# Side chains at the interface of a minibinder and a staphylococcal NAD-binding protein

The target was an NAD-binding protein from Staphylococcus, possibly just one domain of it. All structures and outcomes described here were predicted by a model, and none was measured in an experiment.

Target sequence: MSVGEVGSGSVVKLANQIIVNTNIAALSEAVVLAKKFNIDLEAMYQAIKGGLAGSTVMDAKFPKMIAEDYQPGGTLNINLKDLKNVTSTADTVGLTLPVANQIKEIYKSEVAQGNGLNDHSGIIKYFENINNM

Starting binder, 93 residues: MSEEEKKIEKGLEIWFDVVDDYLDKVIESESEEEVKKYIKESVDIMKEKGVSKELIYEAADKYGIPKMAETEPGIKDPNILYLANDIMKELLQ

The site combined helices and loops. The target's helices supplied the charged K13, K61, K81 and D82, the polar N16, Q17, N77 and H120, and the nonpolar V20 and I78. Its loops supplied P72, G73, G74, T75, L117 and D119. The binder faced this surface mainly with helix 1, helix 4 and the loop after helix 4.

A script chose the replacements. Each variant was built on the best design so far, initially the starting binder, and compared with it.

## Charged contacts and helix 3

The first variant changed D to Y at position 21 in helix 1 and E to M at position 70 in helix 4. The binder's D21 had formed a salt bridge with target K81, while its E70 had paired with target K61 and lain near the like charge of target D119. By the model, this variant was less likely to bind. Y21 now lay against target M1, and M70 against target A60. These contacts probably failed to make up for the lost salt bridges, though the cost could not be assigned to either replacement.

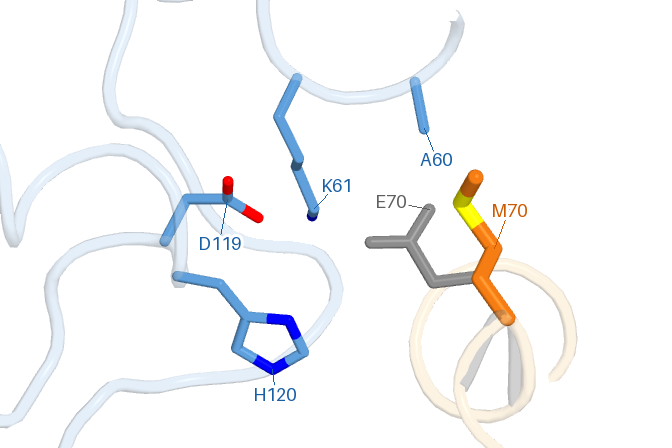
E to M at position 70 near target A60, K61, D119 and H120, with the old side chain gray, the new one orange and target residues blue. Throughout, dashed lines are the polar contacts of just the one model drawn; the text goes by what most predictions agree on, which may be fewer bonds.

In binder helix 3, A to V at position 60 enlarged a residue with no lasting target contact. The predicted likelihood of binding stayed about the same. Valine did not engage the target either, and alanine was kept.

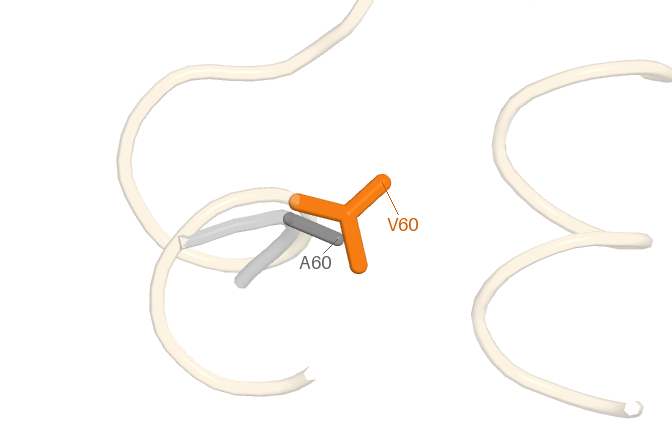
A to V at position 60, with no target residue near enough to draw.

Further along that helix, Y to F at position 63 removed the hydroxyl from a ring that rested against target Q71 and P72. The model judged this variant about as likely to bind. Phenylalanine touched the same residues, suggesting that the hydroxyl added little. Tyrosine stayed.

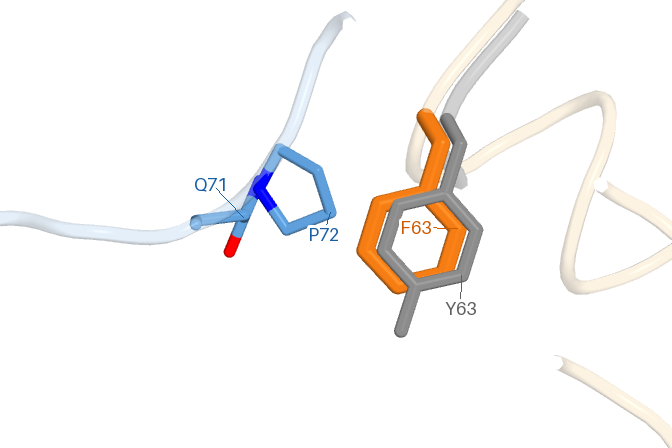
Y to F at position 63, beside target Q71 and P72.

## The surface around target K13

E to K at position 72, in the loop after helix 4, came with L to K at position 83 in helix 5. The binder's E72 had formed a salt bridge with target K13, and its L83 had made no regular contact. The variant was more likely to bind, by the model, and became the best design so far.

K72 paired with target D82, while K83 stayed off the interface. Elsewhere, binder E28 took up a salt bridge with target K13, and binder T71 gained a backbone hydrogen bond to target Q17. The charge reversal plausibly gave D82 a partner without leaving K13 short of one. Neither replacement was tested alone, however, and both were carried forward.

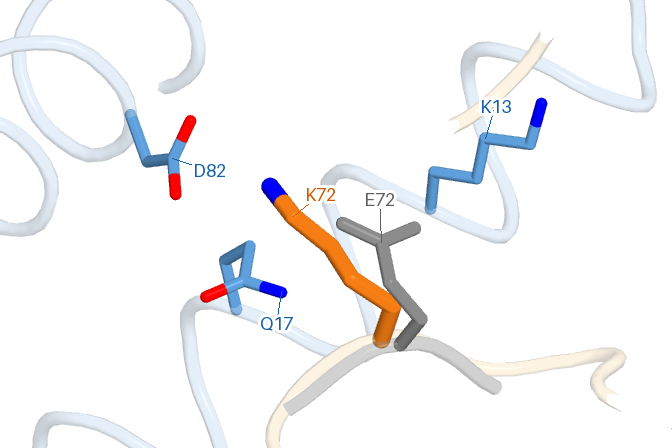
E to K at position 72, with target K13, Q17 and D82.

In helix 1, K to L at position 25 replaced a lysine that had no persistent target contact. Binding was predicted to be about equally likely. Leucine found no partner either, although a backbone hydrogen bond between binder D17 and target K81, seen in the starting design, reappeared. Lysine was retained.

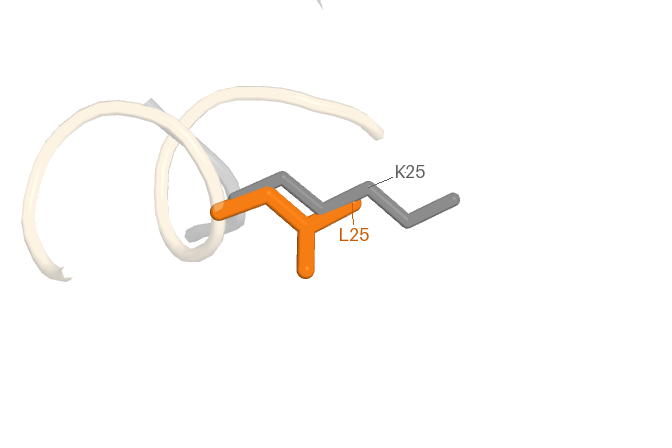
K to L at position 25, with no target residue within drawing range.

One turn along, E to L at position 28 removed the acid that now paired with target K13. The model found binding about as likely as before, and glutamate stayed. L28 did not engage the target, binder T71 lost its bond to target Q17, and binder K72 lay near the like charge of target K13. Meanwhile binder F16 touched target I78, and binder D17 regained its backbone bond to target K81. The salt bridge from position 28 seemed dispensable, perhaps because binder D24 also served K13.

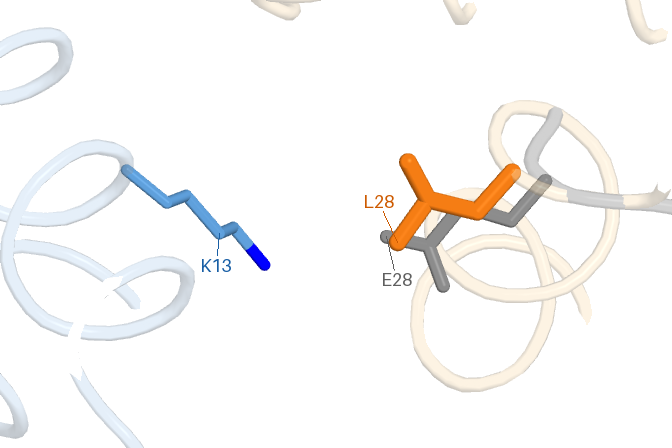
E to L at position 28, near target K13.

## Helix 1 against the target loops and K81

F to Y at position 16 added a hydroxyl to a ring nestled against target P72, T75 and L117. This made binding less likely, according to the model. Tyrosine kept those neighbours and added target I78, and the backbone bond from binder D17 to target K81 returned, so lost contacts did not explain the result. One possibility was that the hydroxyl gave up water in a largely nonpolar patch without finding a hydrogen-bond partner.

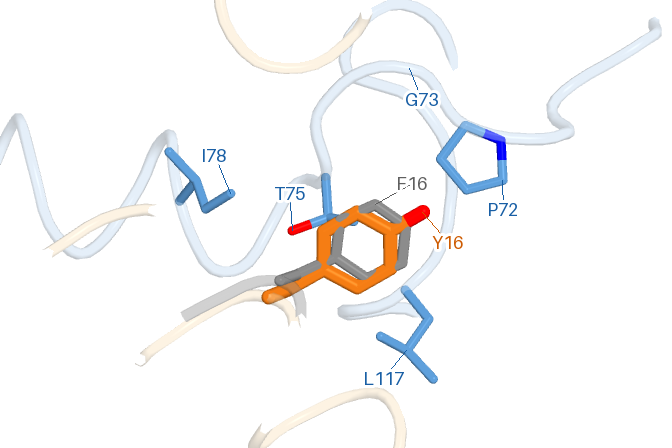
F to Y at position 16, among target P72, G73, T75, I78 and L117.

Another variant combined E to Q at position 13 with E to K at position 28. The binder's E13 had leaned on target L117, and its E28 had paired with target K13. The model rated the variant less likely to bind. Q13 still touched L117, K28 had no stable contact, and binder T71 lost its bond to target Q17. Since leucine at 28 had been tolerated with the same losses, repulsion between the new lysine and target K13 was a plausible cause, though the glutamine could not be excluded.

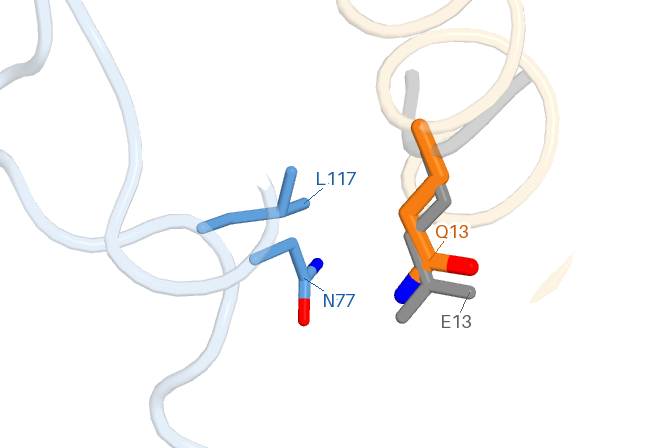
E to Q at position 13, with target N77 and L117.

E to I at position 13 then put a nonpolar side chain where glutamate met target L117. The modelled chance of binding was essentially unchanged. Isoleucine made the same contact, which suggested that this position needed no charge and gained little from extra hydrophobicity. Glutamate remained.

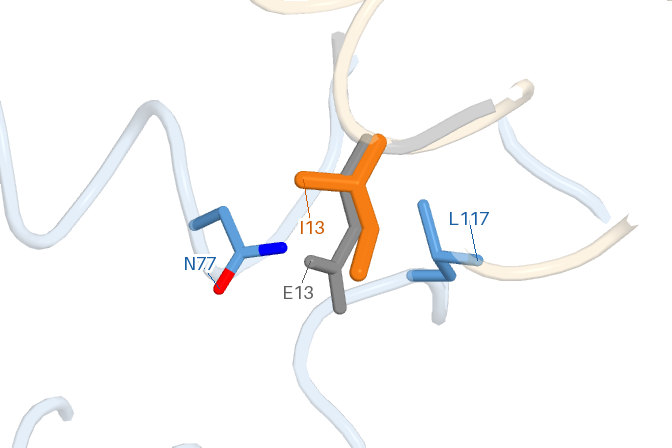
E to I at position 13, with target N77 and L117.

D to I at position 20 replaced an aspartate that lay against target I78, formed a salt bridge with target K81 and sat near the like charge of target D82. By the model, the variant was far less likely to bind. It could no longer be placed on the target with confidence, so no new contacts could be described. The short acid's pairing with K81 probably outweighed any repulsion from D82, and a branched, uncharged side chain may also have fitted poorly.

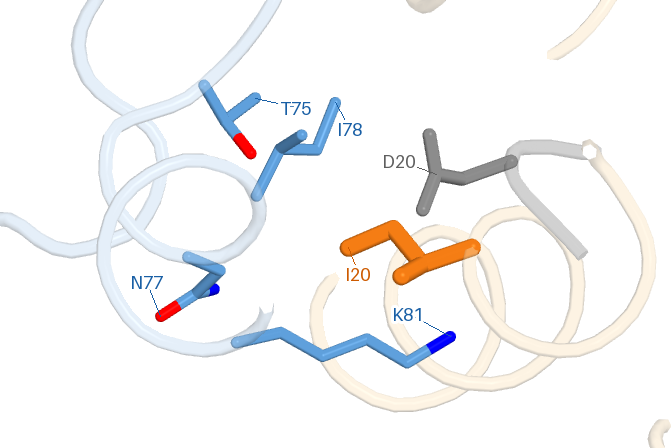
D to I at position 20, with target T75, N77, I78 and K81.

## Helix 4 and the following loop

K to E at position 67 was made together with T to N at position 71. The binder's K67 had only grazed target G73 and G74. Its T71 had made backbone hydrogen bonds to target N16 and Q17 and packed against target V20 and H120. Binding became less likely in the model. E67 still just brushed the glycines, whereas N71 kept only the contact with V20. Threonine's compact, branched shape may have seated the loop for hydrogen bonding, but the charge reversal at 67 could also have contributed.

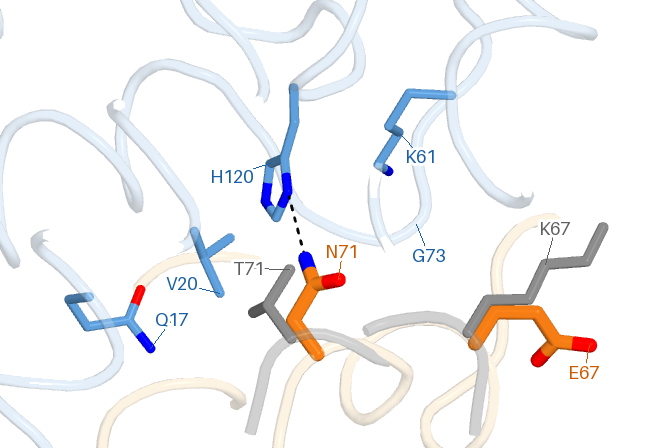
T to N at position 71 and K to E at position 67, with target Q17, V20, K61, G73 and H120.

## Helix 1 beside target L117 and K81

E to W at position 9 and L to A at position 12 changed binder residues that both rested on target L117. The resulting design was predicted to be less likely to bind. W9 still lay against L117, but A12 scarcely reached it. Either the reduced nonpolar packing at 12 or the bulk of tryptophan at 9 could have been responsible.

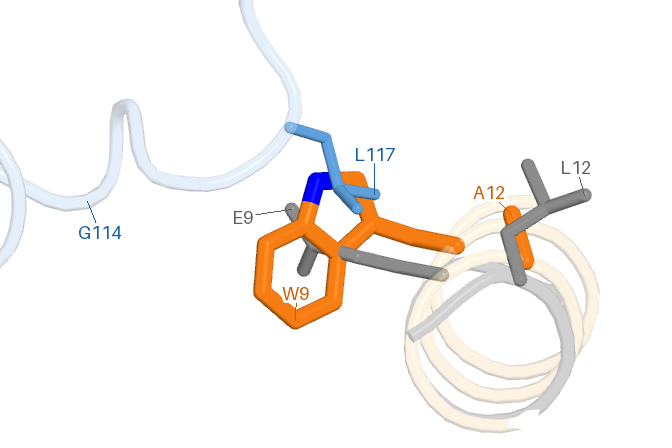
E to W at position 9 and L to A at position 12, near target G114 and L117.

D to E at position 21 lengthened an acid that paired with target K81. In the model, the likelihood of binding hardly moved. E21 made only glancing contact with K81, perhaps affordable because binder D17 and D20 were also beside that lysine. Aspartate was kept.

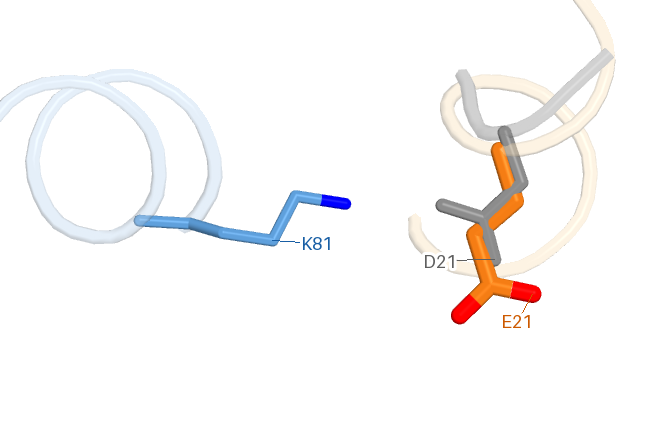
D to E at position 21, beside target K81.

E to D at position 9 shortened the binder residue on target L117, while D to E at position 17 lengthened one that formed a salt bridge with target K81. This pair left binding about as likely, by the model, and was not adopted. D9 still touched L117, but E17 hardly met K81. As at position 21, a weakened contact with the lysine appeared tolerable with the other acids present.

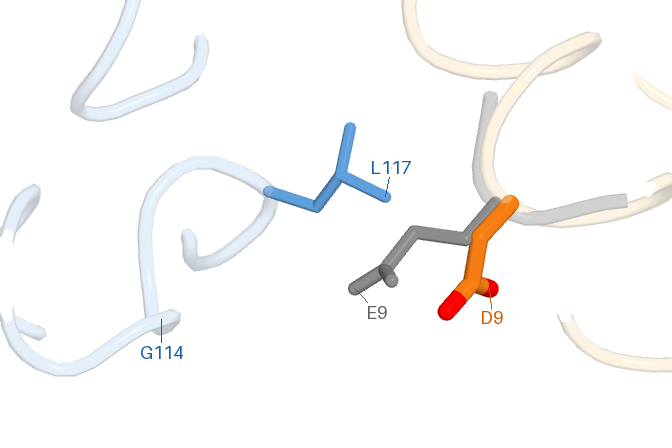
E to D at position 9, near target G114 and L117.

E to K at position 9 reversed the charge of that same neighbour of target L117. The model saw no clear difference in the chance of binding. K9 instead formed a hydrogen bond to the backbone of target G114. Position 9 thus seemed to accept either charge, and glutamate stayed.

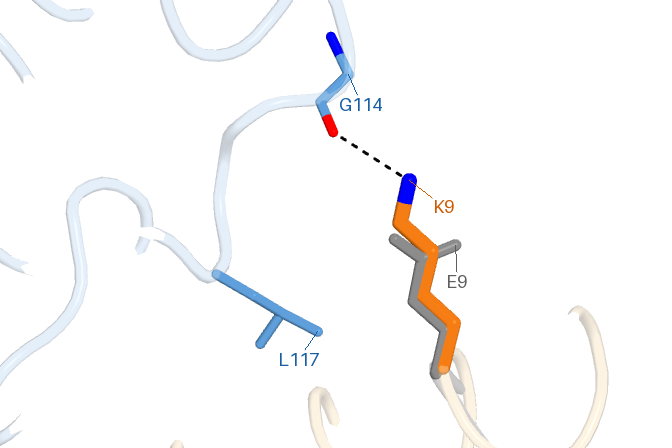
E to K at position 9, near target G114 and L117.

## The target's glycine loop and the binder's outer surface

In helix 4, M to Q at position 68 replaced a methionine that only skimmed target G73, G74 and I78. The model found this variant more likely to bind, and it became the best design so far.

Q68 formed a hydrogen bond to the backbone of target G73. Binder K67 also settled against G73, binder D20 packed against target K81, and binder D17 regained its backbone bond to K81. Glycine leaves its backbone accessible, and a glutamine amide can bond to it far better than methionine can. That new bond probably helped seat the neighbouring residues.

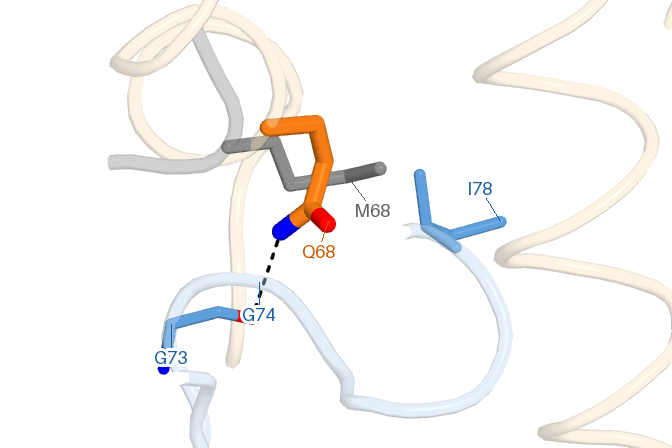
M to Q at position 68, with target G73, G74 and I78.

K to L at position 25 was tried again on this background, where the lysine still lacked a regular target contact. Once more, binding was predicted to be about as likely. Leucine remained unengaged and was not kept.

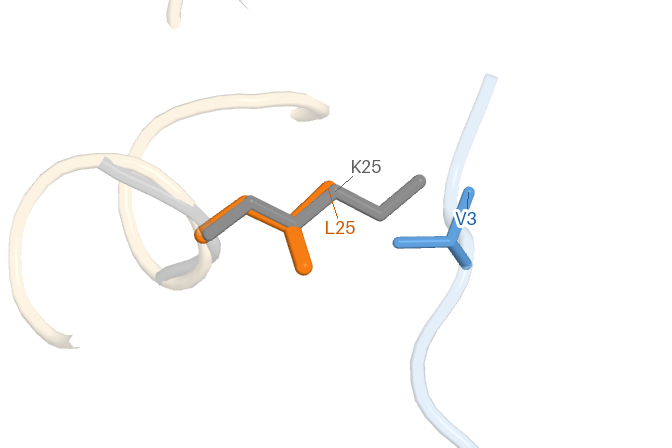
K to L at position 25, with target V3.

In helix 2, E to S at position 48 shortened and neutralized a residue outside the interface. The modelled likelihood of binding was much the same. Serine made no lasting contact either, so glutamate stayed.

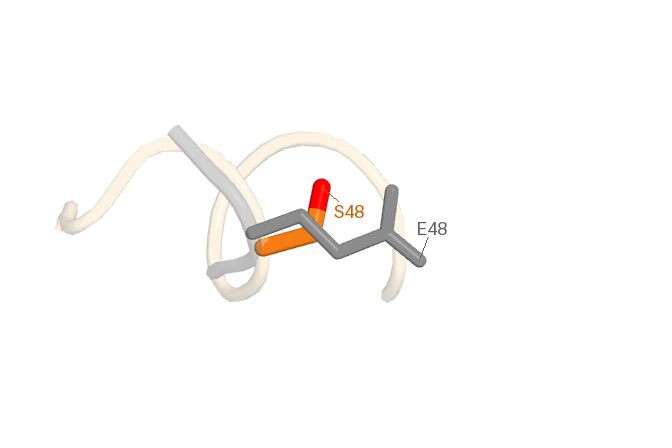
E to S at position 48, with no target residue close enough to show.

## What this target wants from a binder

The best design overall carried E to K at position 72, L to K at position 83 and M to Q at position 68. By the model, it was more likely to bind than the starting binder, and its interface was predicted with confidence.

Final binder: MSEEEKKIEKGLEIWFDVVDDYLDKVIESESEEEVKKYIKESVDIMKEKGVSKELIYEAADKYGIPKQAETKPGIKDPNILYKANDIMKELLQ

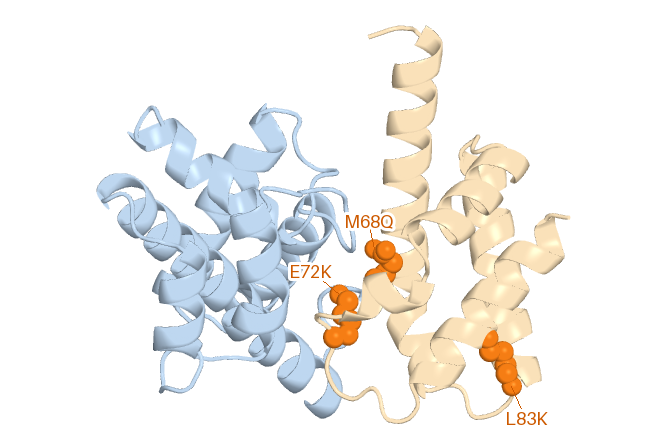
The final complex, with the target pale blue, the binder pale orange and the side chains that differ from the start as orange spheres.

On helix 1, the predictions favored aspartate at binder position 20, supported by acids at 17 and 21 around target K81. They also favored phenylalanine at 16 against target P72, T75 and L117. Acids at binder positions 24 and 28 met target K13, although the one at 28 was replaceable by leucine.

On helix 4 and its loop, they favored glutamine at 68 for the backbone of target G73. With less certainty, because the evidence came from paired replacements, they favored glutamate at 70 for target K61, threonine at 71 for target N16, Q17, V20 and H120, and lysine at 72 for target D82.

The predictions argued most strongly against isoleucine at binder position 20, and also against tyrosine at 16. More tentatively, they discouraged lysine at 28, removing the acids at 21 and 70 together, and combining a bulky residue at 9 with a small one at 12. Swapping charge at 9, placing isoleucine at 13 or phenylalanine at 63, and the replacements tried at 25, 48 and 60 made little predicted difference.